# Mutations in a nanobody directed at a putative phage head-tail adaptor

The target is a putative phage head-tail adaptor from Lactobacillales, with the sequence: MLKYKPSDFNKKAQFGTTKSGHNPKNGNPIKEFVPQIGLKYAPRTRTMSQQYTIAGTTLEDTILIVIRHNKAVNKKLIVMLPDKTYYDIASISPDDSNNVITYDIVTLKLNTSIK

The starting nanobody, numbered sequentially like the target, is: QVQLVESGGGSVQAGGSLRLSCAASGNVDDLKALGWFRQAPGKEREGVAALRKLHGRTYYADSVKGRFTVSLDNAKNTVYLQMNSLKPEDTALYYCAATERPIGRFRLSPSDYDYWGQGTQVTVSA

This is the structural model for those sequences.
């Protein structure tokens, strides 16, 4: 039985970089998001046991998404989710159960420094 | 601006059920989370249940876990609280709350929420 169905990937994330800019209202330095690639993803919810394990660590407030493996995706990229919230990639973990389709679990940590 | 209007409160005997509704209107597209809080006389406002709109993640206070269910109807911009197996200690004024702020750590803290409804009374008799 396949772990994932195509219909599970019904949300789109933007992966990209940042560039330097300035807030036009106050002149303060800001980072602006520059999208590079849009990928469909499936949300992944941690179990209560998994959430308990990360409580009090730097991963406590991270969320998980699943994407099909894509060579363009690496930890240097920033991720924008559909609610226009930005995330750093904390880790990318393979969820590979065979050689045909490879999936990655991407751990996202909230980034509030991007406009 | 976001406006929140609660409904569905009332009186019920212990063991009974109620369903609260909270209709959100205005600039609702920027909301990140919606939740339910309650305040009993002489007590501080406490978090009951909340839902993060991104991916539908839910959180519950330990005192209501397994008995209450929060849900969201995106088409109606309405969040619900299904309250089952009600106890007299659930008696309180229940508030709907919402926030536009990104929440890195999901919490049931009143300080994380920017918009509040007027409240709806729930009374559970023994």
């Amino acid at each position: 039985m396949l772990k994932y169905k195509p219909s599970d990937f019904n949300k789109k994330a933007q992966f990209g970089t940042t560039k330097s800019g300035h807030n036009p209202k106050n002149g303060n330095p800001i980072k602006e998001f520059v999208p590079q690639i849009g990928l469909k993803y499936a949300p992944r919810t941690r179990t209560m046991s998994q959430q308990y394990t990360i409580a009090g660590t730097t991963l406590e407030d991270t969320i998980l998404i699943v994407i099909r493996h894509n060579k363009a995706v690496n930890k240097k990229l920033i991720v924008m989710l559909p609610d226009k919230t930005y995330y750093d990639i904390a880790s990318i973990s393979p969820d590979d159960s065979n050689n045909v389709i490879t999936y990655d679990i991407v751990t996202l940590k909230l980034n509030t420094s991007i406009k | 601006q976001v406006q929140l209007v609660e409904s569905g409160g009332g009186s019920v005997q212990a063991g009974g059920s109620l369903r609260l509704s909270c209709a959100a209107s205005g600039n609702v597209d920027d909301l990140k989370a919606l939740g339910w809080f309650r305040q009993a006389p002489g007590k501080e406002r406490e978090g009951v249940a909340a839902l993060r709109k991104l991916h539908g993640r839910t959180y519950y206070a330990d005192s209501v876990k397994g008995r209450f269910t929060v849900s969201l109807d995106n088409a109606k911009n309405t969040v619900y609280l299904q309250m089952n197996s009600l106890k007299p200690e659930d008696t309180a004024l229940y508030y709907c709350a919402a926030t536009e702020r990104p929440i890195g750590r999901f919490r049931l803290s009143p300080s994380d929420y920017d918009y509040w409804g007027q409240g709806t009374q729930v009374t559970v008799s023994a």

All structures and binding outcomes described here are computed predictions rather than measurements.

1. R52E/P102N yields a binder predicted to grip the target less firmly than the starting design, the current lead. In the lead, Arg52 of CDR2 hydrogen-bonds to target Tyr87, and Pro102 of CDR3 rests against target Leu110. The variant cannot be placed reliably on the target. Reversing the charge at 52 or exchanging a rigid, nonpolar ring for an amide at 102 could each be responsible.

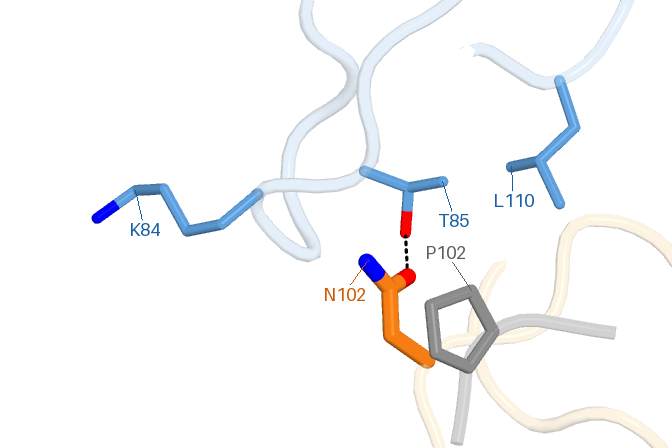
P102N near target Lys84, Thr85 and Leu110, with the old side chain in gray, the new one in orange and target residues in blue. Only one of the repeated predictions is pictured each time, with dashes for its possible hydrogen bonds; some don't hold up in repeat predictions, and the text doesn't count them.

2. H55V: a worse binder, by prediction. His55 of CDR2 lies against target Lys11, Tyr41 and Pro43 and hydrogen-bonds to Tyr41. With valine, no dependable binding mode emerges, probably because its short, branched side chain supplies neither the flat ring nor the polar nitrogens of histidine.

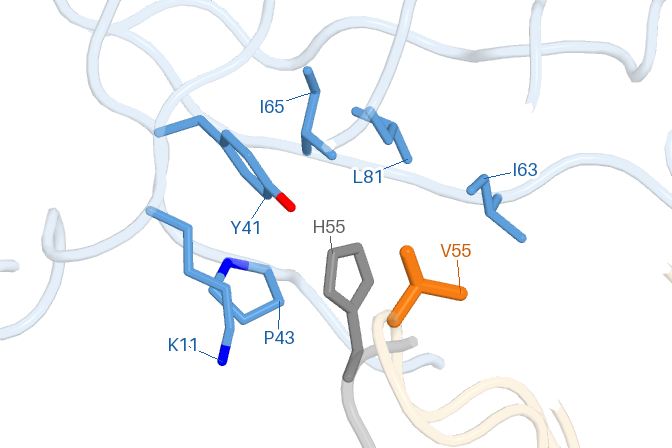
H55V among target Lys11, Tyr41, Pro43, Ile63, Ile65 and Leu81.

3. In terms of predicted binding, K32S/D114K is a step backward from the current lead. Lys32 of CDR1 leans on target Asp83, whereas Asp114 of CDR3 has no stable contact. The variant's position on the target is uncertain. Losing a long, positive side chain beside an aspartate is a plausible cause, but the charge reversal at 114 may also matter.

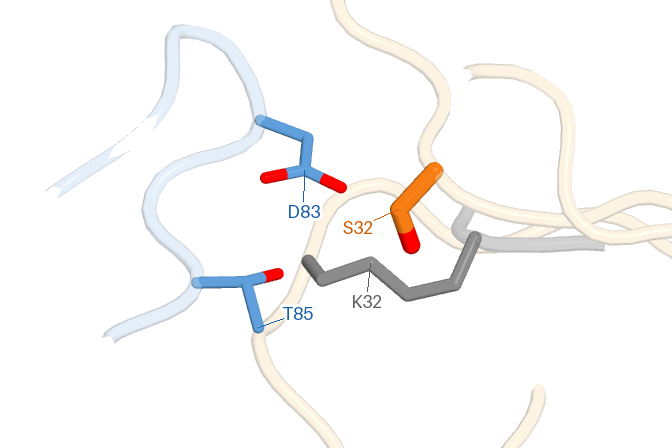
K32S beside target Asp83 and Thr85.

4. H55S/G104K gives a binder expected to hold the target less firmly than the current lead, and its orientation is unresolved. Serine is probably too small to span the patch that His55 covers. Lysine also adds bulk and restricts the CDR3 backbone where Gly104 only grazes target Asp61 and Leu110. The two effects cannot be separated.

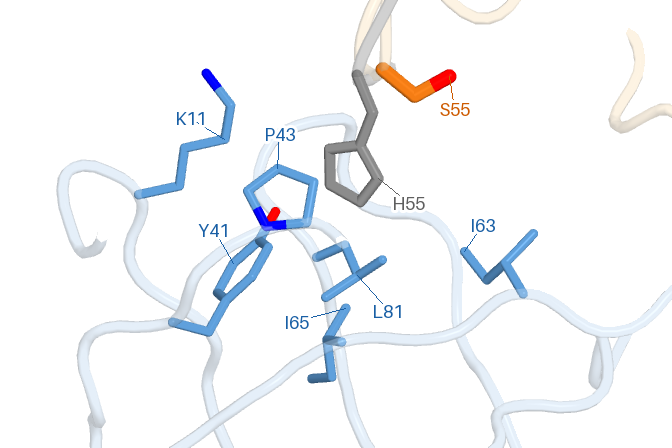
H55S, with the variant laid onto the earlier design's pose, near target Lys11, Tyr41, Pro43, Ile63, Ile65 and Leu81.

5. R57Y: essentially no change in predicted binding. Arg57 of CDR2 only brushes target Gln51 and Ile63, while tyrosine lies against Pro43, Thr45 and Ile63 and hydrogen-bonds to the backbone of Leu64. Binder Lys32 also gains contact with target Thr85. These additions bring no evident benefit, for reasons the contacts do not reveal, and the lead is unchanged.

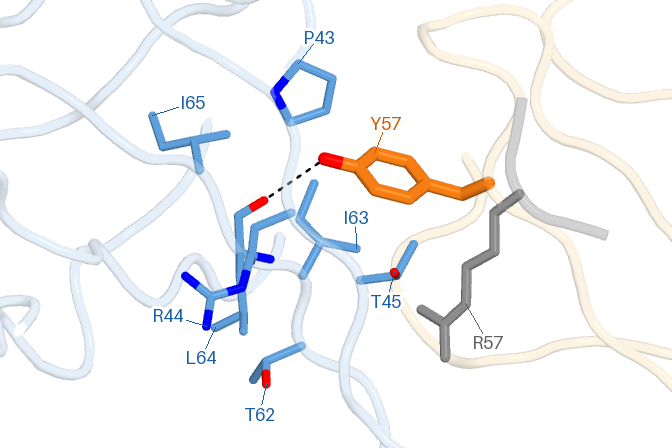
R57Y near target Pro43, Arg44, Thr45, Thr62, Ile63, Leu64 and Ile65.

6. In modelled binding, R57I is an improvement over the current lead and replaces it. Isoleucine packs against target Ile63, which arginine hardly reached, and binder Lys32 again meets target Thr85. Since the Lys32 contact also appears with tyrosine, the likelier explanation is that a compact aliphatic group suits this hydrophobic strand residue better than a charged chain or a large ring.

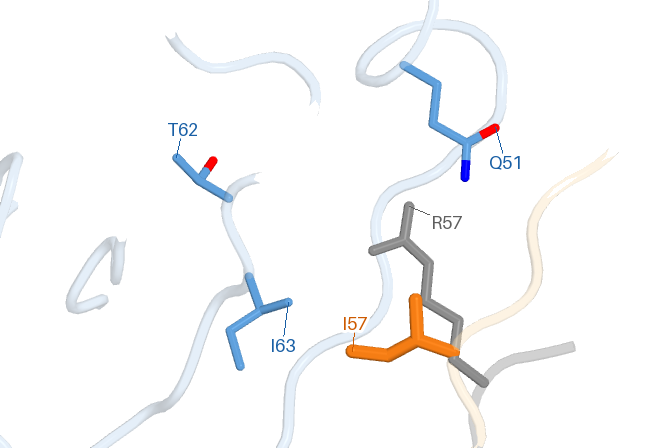
R57I near target Gln51, Thr62 and Ile63.

7. A33W/I103L yields a binder predicted to grip the target more firmly than the current lead, and both mutations are carried forward. Position 33 of CDR1 has no steady contact as alanine or tryptophan, and Leu103 of CDR3 skims target Leu110 just as isoleucine did. The contacts do not explain the gain, which may arise from packing within the nanobody.

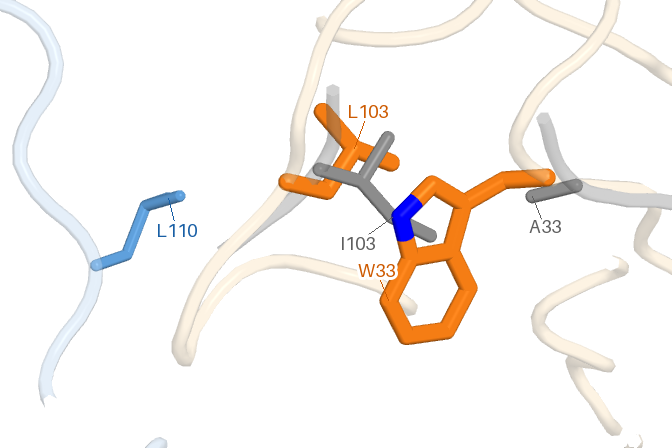
I103L and A33W, shown with target Leu110.

8. H55Y/R107L: a far worse binder by prediction, with no well-defined complex. Tyrosine retains a ring and a hydrogen-bonding group, but may be too long for the site His55 occupies against target Lys11, Tyr41 and Pro43. Leucine meanwhile removes a positive charge from CDR3, where Arg107 lightly touches target Glu60 and Asp61. Either could account for the loss.

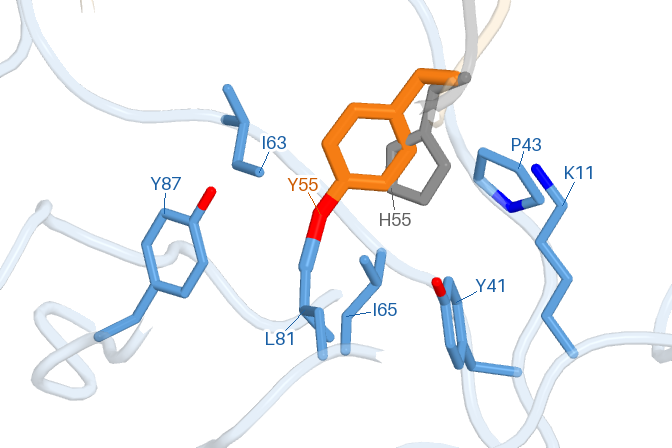
H55Y among target Lys11, Tyr41, Pro43, Ile63, Ile65, Leu81 and Tyr87.

9. For predicted binding, E100T is neither a gain nor a loss relative to the current lead, which stays in place. Neither glutamate nor threonine at this CDR3 position makes lasting contact with the target, so the negative charge appears dispensable.

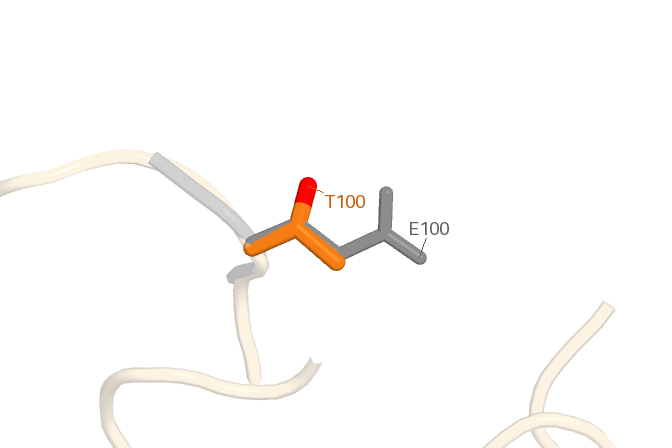
E100T, with no target residue close enough to be drawn.

10. I57T/P102R produces a binder expected to hold the target much less firmly than the current lead, and no convincing arrangement is found. Threonine makes the side chain facing target Ile63 smaller and more polar, while arginine replaces the proline resting on target Leu110. Both variants that replace Pro102 fare worse, suggesting a role in shaping CDR3, but each carries a second mutation.

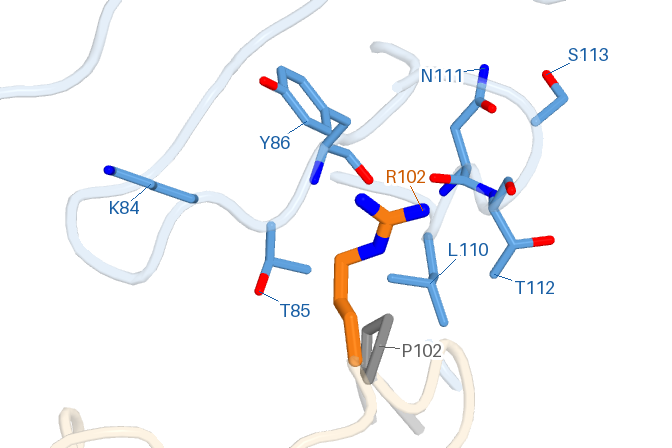
P102R, with the variant laid onto the earlier design's pose, near target Lys84, Thr85, Tyr86, Leu110, Asn111, Thr112 and Ser113.

11. G104Y/R105I: a much poorer binder in the prediction, again without a reliable placement. In the lead, Arg105 of CDR3 lies against target Asp61, and isoleucine cannot complement that negative charge. Tyrosine may also crowd the spot where Gly104 passes close to target Asp61 and Leu110. The penalty cannot be assigned to either mutation alone.

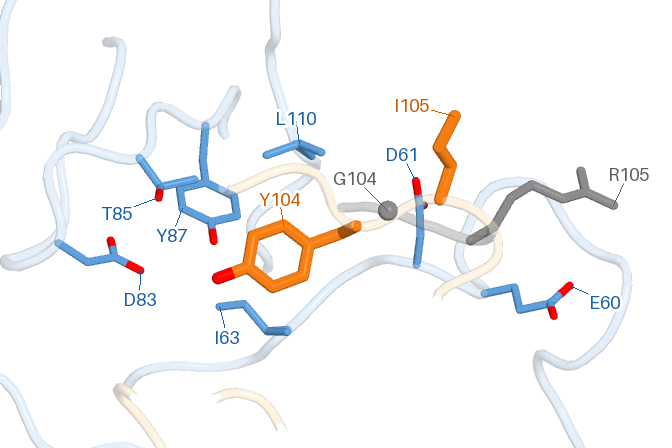
R105I and G104Y, with the variant laid onto the earlier design's pose, near target Glu60, Asp61, Ile63, Asp83, Thr85, Tyr87 and Leu110.

12. In terms of computed binding, S109R is about level with the current lead and is not retained. Position 109 of CDR3 has no consistent contact before or after, although binder Arg107 now settles against target Asp61. Extra positive charge seems to offer little when it does not itself reach the target.

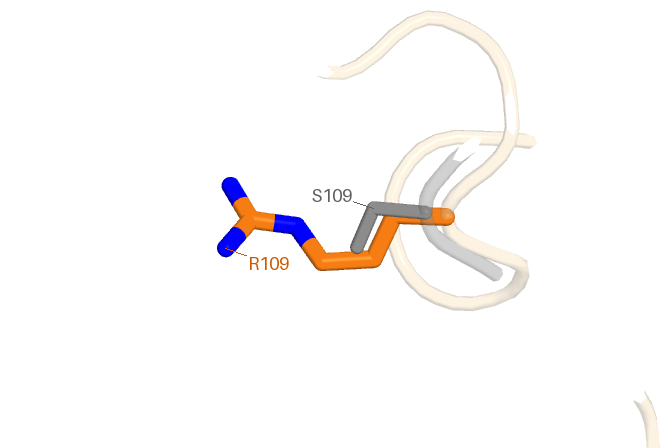
S109R, with no target residue near enough to be shown.

13. H55M yields a binder predicted to grip the target far less firmly than the current lead. Methionine is similar to histidine in size, yet the modelled complex becomes uncertain. Together with the valine result, this suggests that hydrophobic bulk cannot replace a small, polar ring that both fits against target Lys11, Tyr41 and Pro43 and hydrogen-bonds to Tyr41.

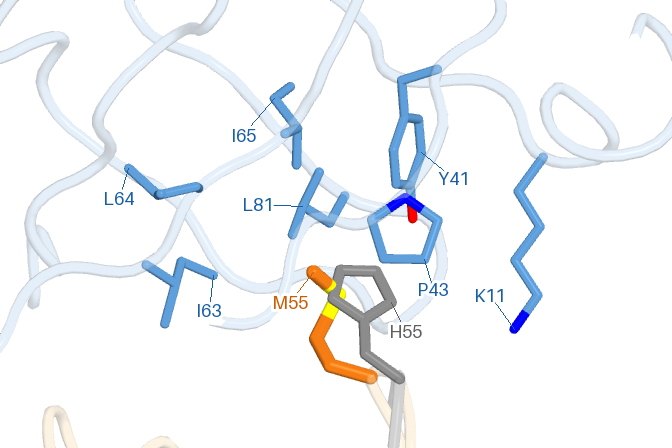
H55M among target Lys11, Tyr41, Pro43, Ile63, Leu64, Ile65 and Leu81.

14. D112Q: a better binder by prediction, and the new lead. Position 112 of CDR3 makes no steady contact in either form, but other contacts shift. Binder Tyr59 meets target Gln51, Arg105 moves from target Asp61 to Glu60, and Arg107 hydrogen-bonds to the Glu60 backbone. Removing a negative charge may free these arginines to engage the acidic target loop.

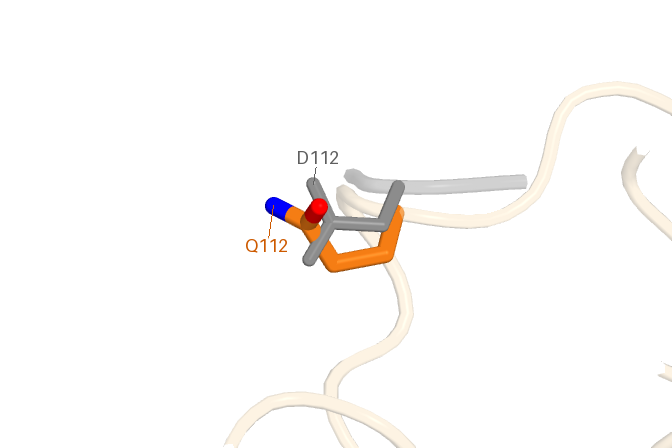
D112Q, with no target residue within drawing range.

15. In predicted binding, L54V/R107K is a large step backward from the current lead, with no trustworthy binding mode. Leu54 of CDR2 nestles against target Lys11, Leu81, Pro82 and Asp83, a patch the shorter valine may not fill. Lysine keeps the charge of Arg107 but may not reproduce its hydrogen bond to the backbone of target Glu60. Both changes are conservative, yet at least one is poorly tolerated.

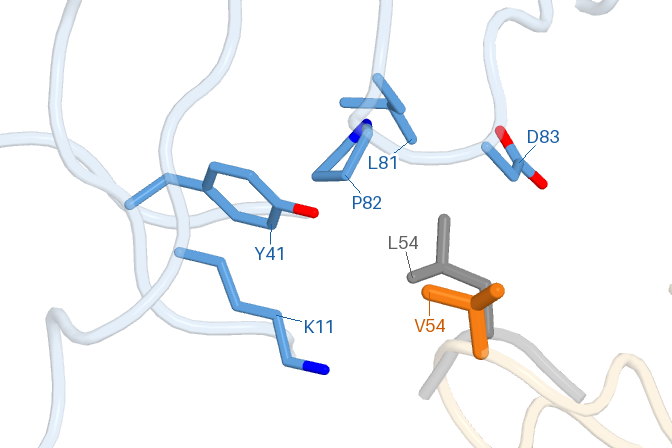
L54V near target Lys11, Tyr41, Leu81, Pro82 and Asp83.

16. R52M/E100T yields a binder predicted to grip the target far more firmly than the current lead, and both mutations are kept. In the lead, Arg52 forms a salt bridge with target Asp83 and a hydrogen bond to Tyr87. Methionine gives these up and packs against target Ile63. Binder Lys32 gains a hydrogen bond to target Thr85, and Arg105 regains target Asp61, adding a backbone hydrogen bond. Thr100 still has no steady contact, and E100T alone was neutral in an earlier lead, so R52M is the probable source of the gain. This partly hydrophobic site may accommodate a flexible, nonpolar chain more readily than a charge.

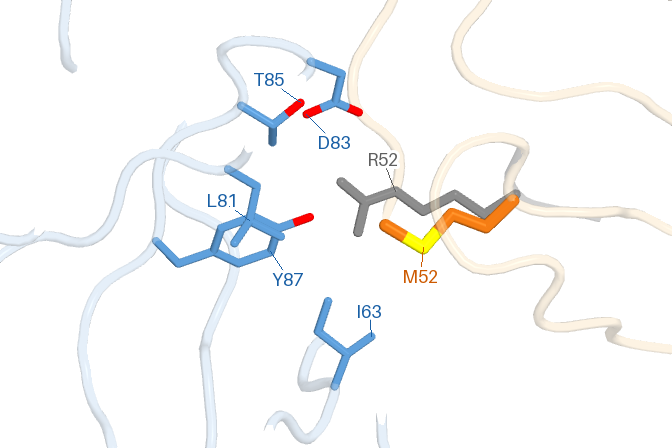
R52M near target Ile63, Leu81, Asp83, Thr85 and Tyr87.

The best design overall carries A33W/R52M/R57I/E100T/I103L/D112Q. It is predicted to bind far better than the starting nanobody, through a confidently modelled interface that also includes framework Lys65 against target Met48. Its sequence is: QVQLVESGGGSVQAGGSLRLSCAASGNVDDLKWLGWFRQAPGKEREGVAALMKLHGITYYADSVKGRFTVSLDNAKNTVYLQMNSLKPEDTALYYCAATTRPLGRFRLSPSQYDYWGQGTQVTVSA

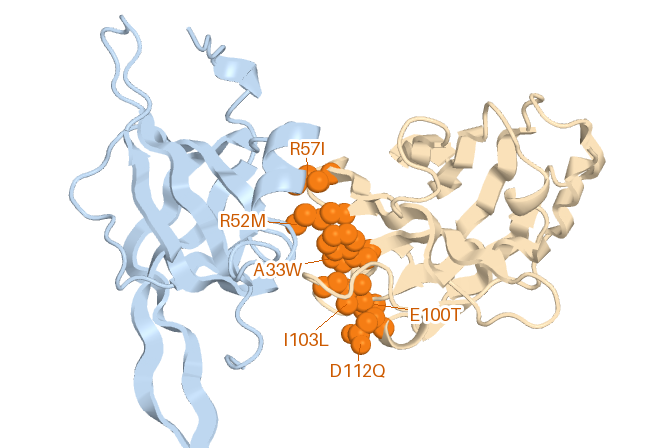
The final complex, with the target in pale blue, the binder in pale orange and side chains that differ from the start as orange spheres.

The predictions favor a binder whose CDR2 fits closely against the target's strands. The clearest preference is for histidine at binder position 55, hydrogen-bonded to target Tyr41, with Leu54 beside it covering target Leu81 and its neighbors. Near target Ile63, aliphatic side chains are favored over arginine: methionine at 52 and isoleucine at 57, although Ile57 is not among the final design's steady contacts. The target's acidic loops appear to suit long, basic side chains, with binder Lys32 at Asp83 and Thr85, and Arg105 and Arg107 at Glu60 and Asp61. Away from the contact surface, a neutral residue at 112 and the Trp33/Leu103 pair are also favored.

The predictions argue against replacing His55 and, more tentatively, against shortening Leu54, altering Pro102 or Gly104, or removing those basic side chains, since these latter changes occur only in paired mutations. They also caution against judging a design by its contacts alone: the added contacts of Tyr57 bring no computed gain, while the best design does without the Arg52 salt bridge.